Mutating a minibinder against a DUF3077 domain-containing protein

The starting design was a 93-residue minibinder that laid two helices against a helical surface of its target, a DUF3077 domain-containing protein. All structures and outcomes described here came from prediction, and none from experiment.

Target sequence: MKKITPNPPTTLFILAENIHPETLLIQASETLASLNAMTTDLAFELEGAHRHKLLAAQQLIVLGELLVERVLNTQPFTTHPPQP

Starting binder: GPTFRFEVDVPDERPIEELLLIAYSFAKQLARTLGVDVTLRVRQEGDRYVFVLTAGGVEREFEIDAADLGNLPKVMDIVVDNEKAFHRRVLAQ

Modelled complex:
Amino acid sequence: MKKITPNPPTTLFILAENIHPETLLIQASETLASLNAMTTDLAFELEGAHRHKLLAAQQLIVLGELLVERVLNTQPFTTHPPQP
Amino acid sequence: GPTFRFEVDVPDERPIEELLLIAYSFAKQLARTLGVDVTLRVRQEGDRYVFVLTAGGVEREFEIDAADLGNLPKVMDIVVDNEKAFHRRVLAQ
């Protein structure tokens, strides 16, 4: 079954067989990084309660990035956010 | 490609973990978006946390008073506003 959708990771990439799990996680990380860039840009334009609500959402995005990165790197815990 | 360095010299990070995450997120995105090496350093000087952003010839330093940590909206605004100013300065080069 072939389906074309506007949603980023659900198209031909996800439907393809034999995709290495690491490749899927890298794509998820890039998707979350794109969301982080969008929320950063918007935070620069917002103020007050709207900005603070957006920053709360951004913290969840960053958490998602960190979780994916840990699986990709299989690194021990650190005392600060992961390095690039 | 561009690198991002994040260095924390704070004896106990727990009181500022949320703040570190926000500052990290913005600085990392600046490195990605601008295509330049960015360093974020955080240190503690008494009751103040000092954040230093560096990219090329641009440096931005700002402080968060430990007494203000209970007012998260205030400290988040300080971080975002300084990151925005830093981003504008790097672009102006």
């Amino acid at each position: 079954m072939k389906k074309i959708t506007p949603n980023p990771p659900t198209t031909l990439f996800i439907l393809a067989e034999n995709i290495h799990p690491e490749t899927l996680l890298i794509q998820a990380s890039e998707t979350l990084a794109s969301l982080n860039a969008m929320t950063t840009d918007l935070a620069f334009e917002l103020e007050g309660a709207h900005r603070h609500k957006l920053l709360a959402a951004q913290q969840l995005i960053v958490l998602g990035e960190l979780l994916v990165e840990r699986v990709l790197n299989t690194q021990p815990f650190t005392t600060h956010p992961p390095q690039p | 490609g561009p690198t991002f360095r994040f260095e924390v010299d704070v004896p106990d990070e727990r009181p500022i973990e949320e703040l570190l995450l926000i500052a990290y997120s913005f600085a990392k995105q600046l490195a990605r978006t601008l295509g330049v090496d960015v360093t974020l350093r955080v240190r503690q000087e008494g009751d103040r946390y000092v954040f230093v952003l560096t990219a090329g010839g641009v440096e931005r330093e700002f402080e968060i008073d430990a007494a203000d940590l209970g007012n998260l909206p205030k400290v988040m605004d300080i971080v975002v506003d300084n990151e925005k100013a830093f981003h504008r300065r790097v672009l102006a080069q």

On the binder's first helix, Leu21 and Ile22 rested on target Val62 and Gln59, Phe26 lay against target Phe44 and its neighbors, and Lys28 formed a salt bridge with target Glu69. On the second helix, Val80, Lys84 and His87 gathered around target Phe44, while Asp77 and Asp81 paired with target Arg51. Every mutation was made in the binder, and each mutant was compared with its parent, the best design up to that point.

The first mutant combined E83D and K84M. Glu83 had grazed target Phe44, while Lys84 had packed against that residue and hydrogen-bonded to its backbone. The modelled interface deteriorated sharply, and the mutant could not be placed reliably on the target. Methionine cannot donate lysine's side-chain hydrogen bond, a plausible cause, although shortening residue 83 may also have mattered.

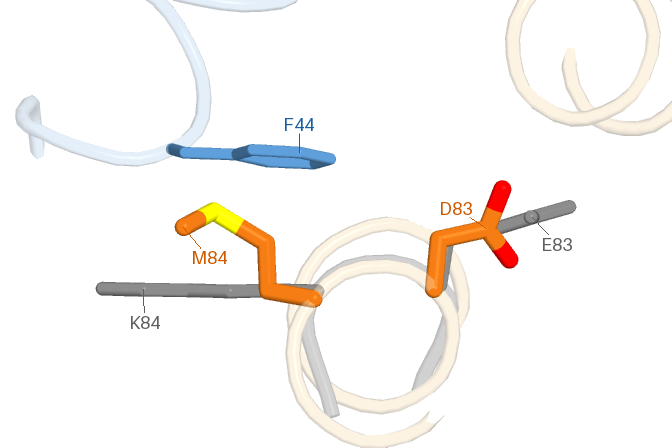
E83D and K84M overlaid on the parent's pose near target Phe44, with old side chains in gray, new ones in orange and target residues in blue. Dashes in these pictures mark polar contacts in a single prediction; the text follows the consensus of the predictions, so the two can differ.

A66K altered a loop alanine that had no lasting contact with the target. Predicted affinity was essentially unchanged. The lysine also stayed clear of the target, which probably explained why its charge mattered so little.

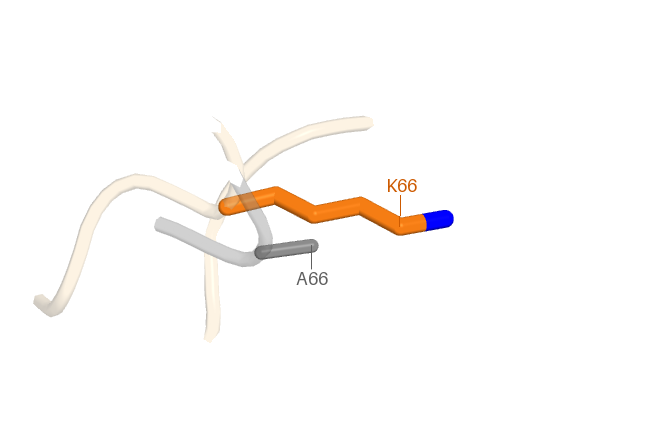
A66K, with no target residue near enough to be drawn.

Q29L replaced a glutamine that lay against target Asn36 and Ala37. This mutant underperformed in silico and had no dependable pose. Leucine removed an amide beside a partly polar surface, and its forked, nonpolar end may have suited that spot poorly.

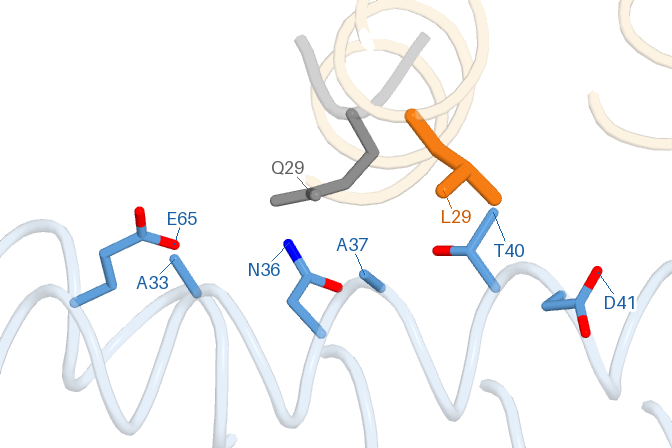
Q29L among target Ala33, Asn36, Ala37, Thr40, Asp41 and Glu65.

F6V and E18D were made together. Phe6 sat in a strand without steady target contact, and Glu18, on the first helix, only brushed target Gln59. The predicted effect was neutral. Val6 remained out of contact and Asp18 still brushed Gln59, so the interface had little to gain or lose.

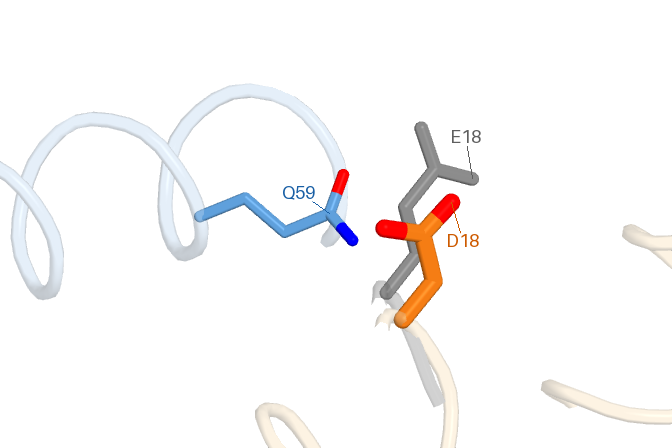
E18D beside target Gln59.

Q29T was paired with H87Q, changing the glutamine on target Asn36 and Ala37 and the histidine on target Phe44. The modelled interface improved greatly, and this mutant became the parent. Thr29 packed on target Ala37 and Thr40, and Gln87 kept the Phe44 contact. Binder Leu21, Ser25 and Glu83 gained packing on target Leu63, Val62 and Phe44, respectively, though Ser25 lost a hydrogen bond to target Asn36. The compact threonine may have let the helix settle better, but neither mutation could be credited alone.

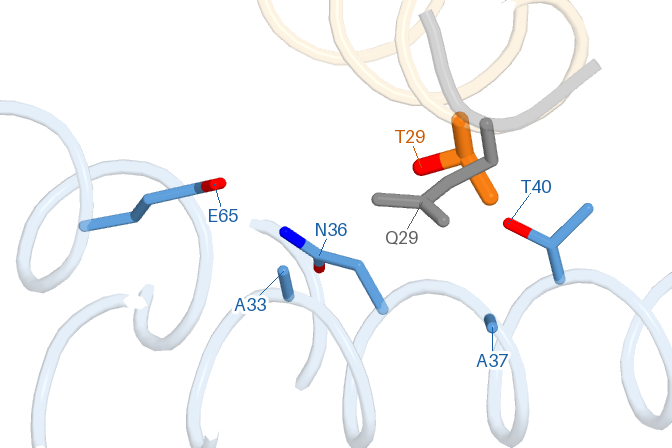
Q29T near target Ala33, Asn36, Ala37, Thr40 and Glu65.

Y24W and R32G changed a tyrosine lying across target Val62 and Leu66 and an arginine resting on target Ala33. Predicted affinity was lower. Trp24 held only Leu66, Gly32 made no steady contact, and binder Leu21 slipped off target Leu63. Either the lost packing or glycine's tendency to loosen a helix could have been responsible.

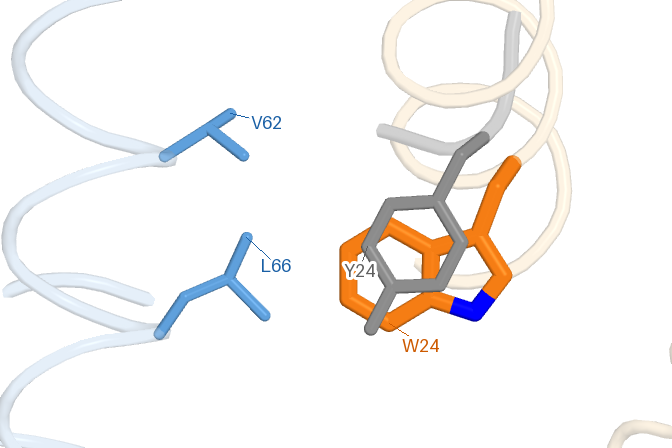
Y24W beside target Val62 and Leu66.

R32N and Q87F replaced the arginine on target Ala33 and the glutamine on target Phe44. The pair was computed to be highly unfavorable, and no trustworthy complex emerged. Asparagine lacks arginine's reach and charge, and phenylalanine may have crowded Phe44, but without a pose both explanations remained conjecture.

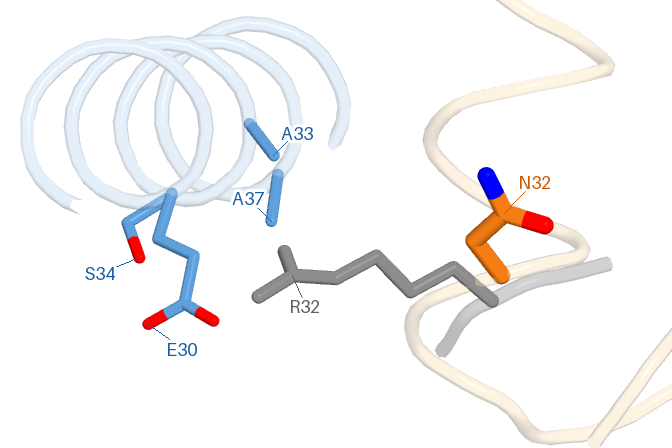
R32N superimposed on the parent's pose near target Glu30, Ala33, Ser34 and Ala37.

F26I exchanged a ring that touched target Thr40, Ala43, Phe44, Leu55 and Gln58 for a smaller, branched side chain. The mutant outperformed its parent in silico and took its place. Ile26 packed only on Phe44, while binder Ser25 gained packing on target Gln58. Less contact at this position thus accompanied a better prediction, perhaps because the ring had held the helix slightly off the target.

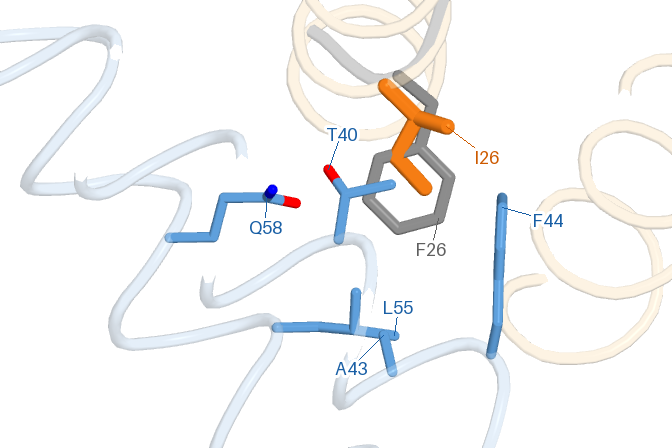
F26I among target Thr40, Ala43, Phe44, Leu55 and Gln58.

P73Y replaced a proline on the second helix that leaned on target His52. The modelled interface fared about as well as before. Tyr73 leaned on the same histidine, suggesting that this position tolerated quite different shapes. Elsewhere, a salt bridge between binder Arg32 and target Glu30 disappeared without evident cost.

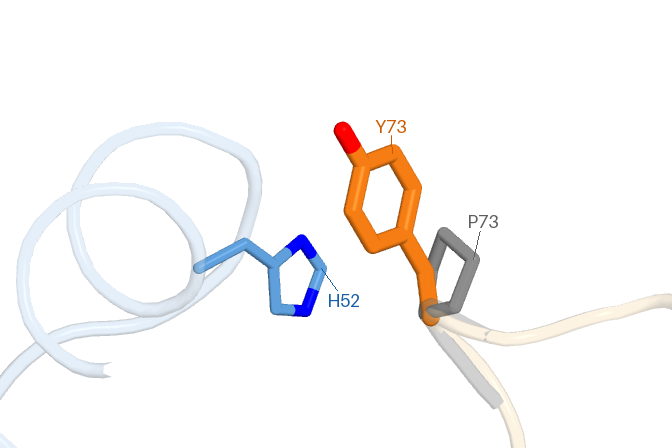
P73Y beside target His52.

I26W and Q87H changed two residues that both packed on target Phe44. Predicted affinity was much lower. His87 kept that contact, and Trp26 spread over target Thr40, Ala43, Phe44, Leu55 and Gln58, hydrogen-bonding to the last. Binder Leu21 reached target Leu66, but Tyr24, Ser25 and Thr29 lost their packing on target Val62, Gln58 and Thr40, respectively. A bulky ring displacing its neighbors would fit the F26I result, although the return to histidine may have shared the blame.

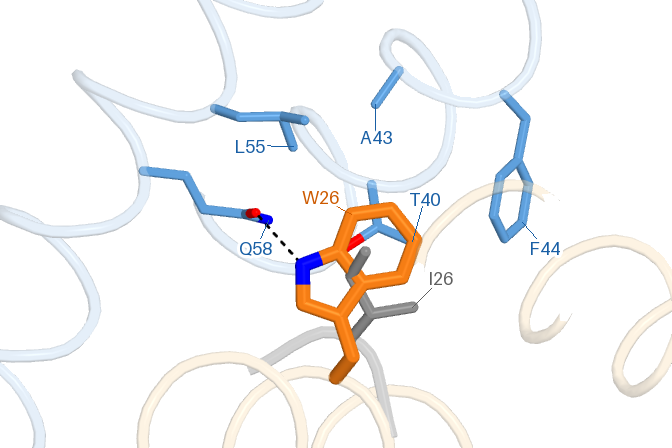
I26W among target Thr40, Ala43, Phe44, Leu55 and Gln58.

E83K reversed the charge of a glutamate that packed on target Phe44. The predicted effect was strongly negative, leaving no credible pose. The old packing contact did not explain so large a loss. Possibly the acid helped balance nearby positive charge, such as that of binder Lys84.

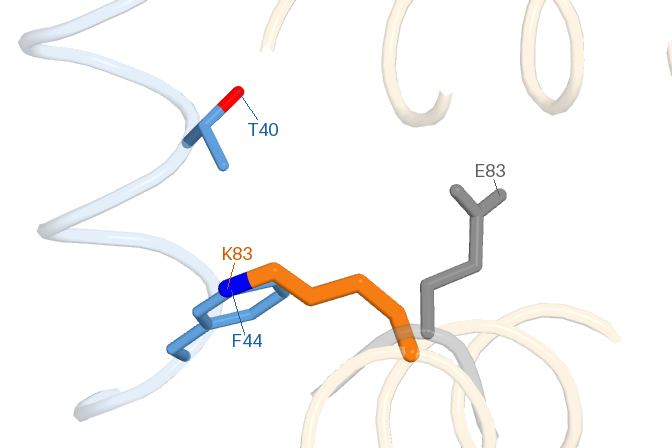
E83K overlaid on the parent's pose near target Thr40 and Phe44.

I22T and S25G came as a pair. Ile22 had packed on target Gln59, while Ser25 had touched target Val62 and Gln58, with a hydrogen bond to the latter. The combination was computed to be favorable and became the new parent. Thr22 hydrogen-bonded to Gln59, as did the backbone of binder Glu18. Gly25 only skimmed Val62, and binder Met76 left target His52 and Leu55. A hydroxyl plausibly suited the glutamine's amide, and glycine may have allowed a closer approach, but the two contributions were not separated.

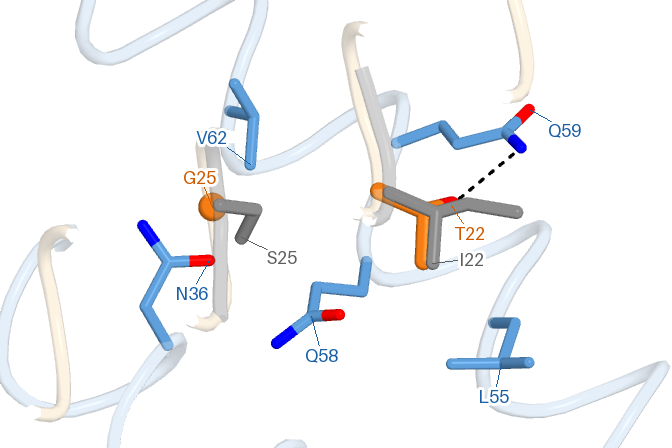
I22T and S25G near target Asn36, Leu55, Gln58, Gln59 and Val62.

T29V and R32L altered the threonine on target Ala37 and Thr40 and the arginine on target Ala33. The modelled interface deteriorated. Val29 kept the threonine's partners and added target Asn36, to which the Gly25 backbone now hydrogen-bonded. However, Leu32 found no steady contact, and binder Glu83 left target Phe44. Since valine preserved the local packing, suspicion fell on the missing hydroxyl or the missing arginine.

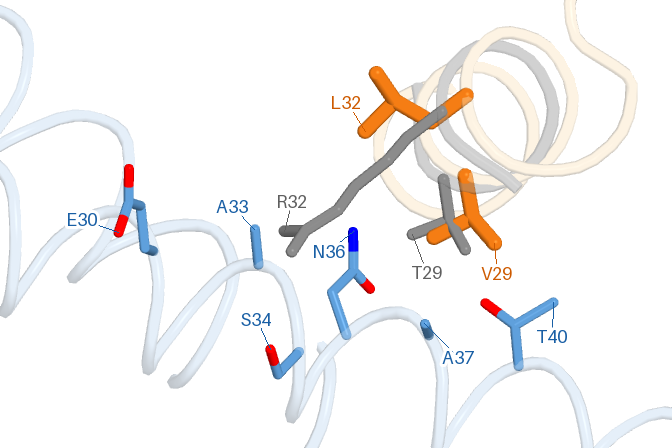
T29V and R32L near target Glu30, Ala33, Ser34, Asn36, Ala37 and Thr40.

Y24R and T29N replaced the tyrosine on target Val62 and Leu66 and the threonine on target Ala37 and Thr40. In silico, the mutant matched its parent. Arg24 retained Leu66, Asn29 lay on target Asn36 and Ala37, and the Gly25 backbone hydrogen-bonded to Asn36. Binder Lys28 lost a salt bridge to target Glu65, and Glu83 left target Phe44. Gains and losses may have cancelled, with another small polar residue apparently acceptable at position 29.

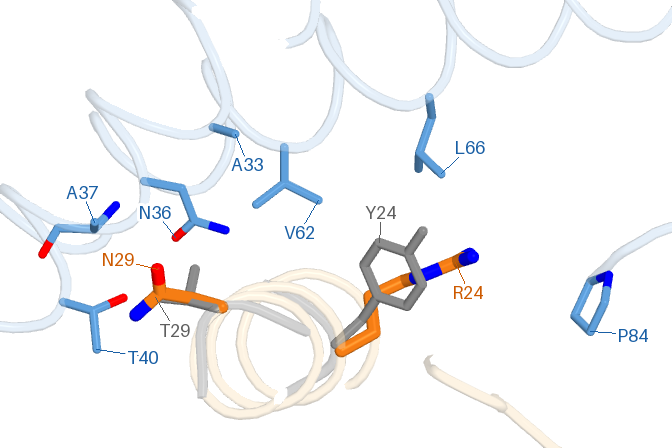
Y24R and T29N near target Ala33, Asn36, Ala37, Thr40, Val62, Leu66 and Pro84.

E18R changed a glutamate that packed on target Gln59 and hydrogen-bonded to it through the backbone. Predicted affinity hardly moved. Arg18 also hydrogen-bonded to Gln59, while binder Leu21 gained target Val62 and Glu83 lost target Phe44. With an uncharged partner, the sign of the charge here seemed unimportant.

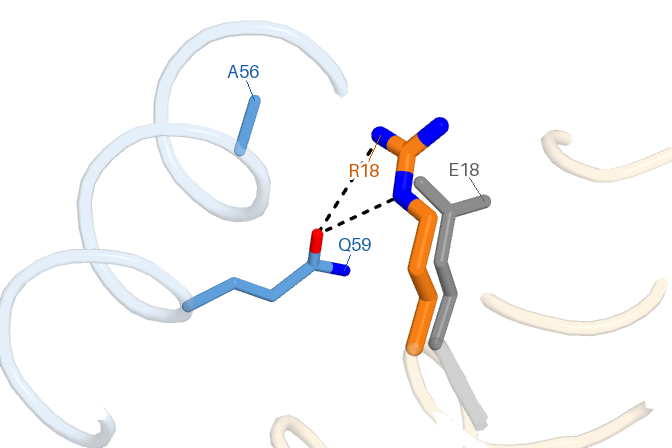
E18R near target Ala56 and Gln59.

L21M and T33V changed a leucine on target Gln59 and Leu63 and a threonine at the fringe of target Ala37. The pair was computed to be neutral. Met21 traded Leu63 for target Val62, probably one hydrophobic contact for a similar one, and Val33 stayed as peripheral as the threonine had been.

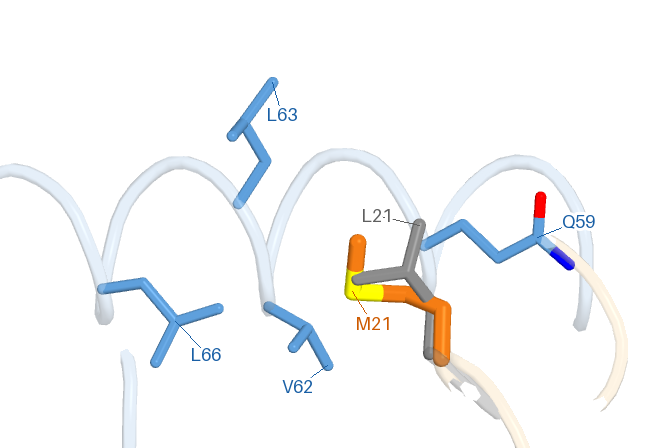
L21M near target Gln59, Val62, Leu63 and Leu66.

V80T placed a hydroxyl on a side chain nestled among target Ala43, Phe44, Arg51 and Leu55. The predicted effect was negligible. Thr80 kept all these contacts except Leu55, and binder Glu83 lost its packing on Phe44. Threonine's valine-like shape probably sufficed to fill the site.

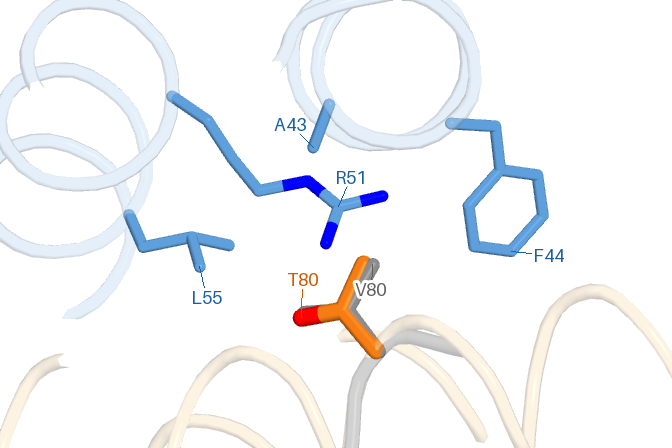
V80T among target Ala43, Phe44, Arg51 and Leu55.

V80K put a long, positive side chain in place of the same valine, among the same target residues. This mutant underperformed severely in silico. It lost the same contacts as V80T, so those losses were an unlikely cause. Lys80, however, brought its charge close to target Arg51, and repulsion, perhaps with the extra length, was the likelier reason.

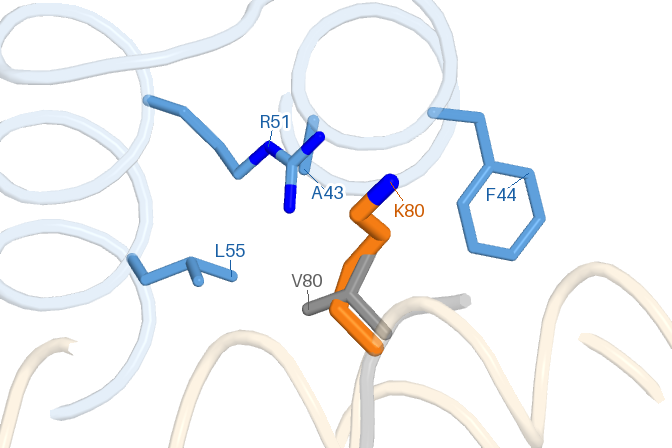
V80K among target Ala43, Phe44, Arg51 and Leu55.

The best design overall was the one reached with I22T and S25G, which also carried F26I, Q29T and H87Q. Its interface was modelled with confidence, and its predicted affinity was much higher than that of the starting design.

Final binder: GPTFRFEVDVPDERPIEELLLTAYGIAKTLARTLGVDVTLRVRQEGDRYVFVLTAGGVEREFEIDAADLGNLPKVMDIVVDNEKAFQRRVLAQ

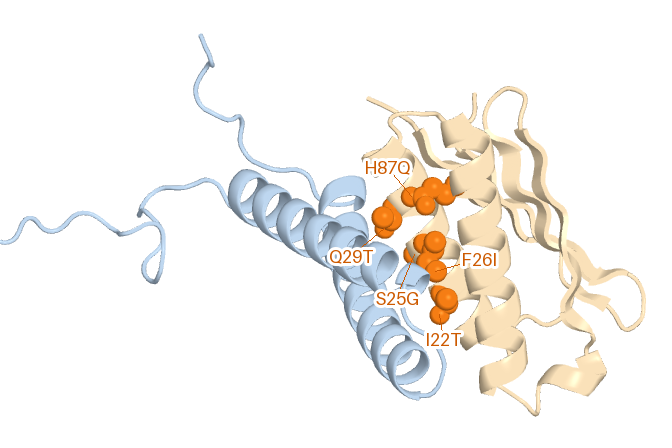
The final complex, with the target in pale blue, the binder in pale orange and side chains that differ from the start as orange spheres.

The predictions favored a binder that surrounded target Phe44, using Ile26, Leu30, Val80, Glu83, Lys84 and Gln87, with Lys84 also hydrogen-bonding to the target backbone. Position 26 did best with a medium-sized aliphatic side chain, and position 80 with a small, branched, uncharged one. Beside this cluster, target Arg51 was met by the acids Asp77 and Asp81, which persisted but were never varied.

Along the first helix, the predictions favored small residues facing the target: Thr22 bonding to Gln59, together with Gly25, and a small polar residue at 29 against Ala37. Binder Leu21 and Tyr24 covered the hydrophobic target patch of Val62, Leu63 and Leu66, though methionine at 21 and arginine at 24 were tolerated, and Lys28 paired with target Glu65 and Glu69. Binder positions 18 and 73 and the noncontacting 6 and 66 accepted the substitutions tried.

The clearest things to avoid, by prediction, were lysine at 80 or 83 and leucine at 29, along with a large ring at 26. Replacing Arg32, Lys84 or Gln87 also accompanied poorer predictions, but always alongside a second mutation, so the case for keeping each was less certain.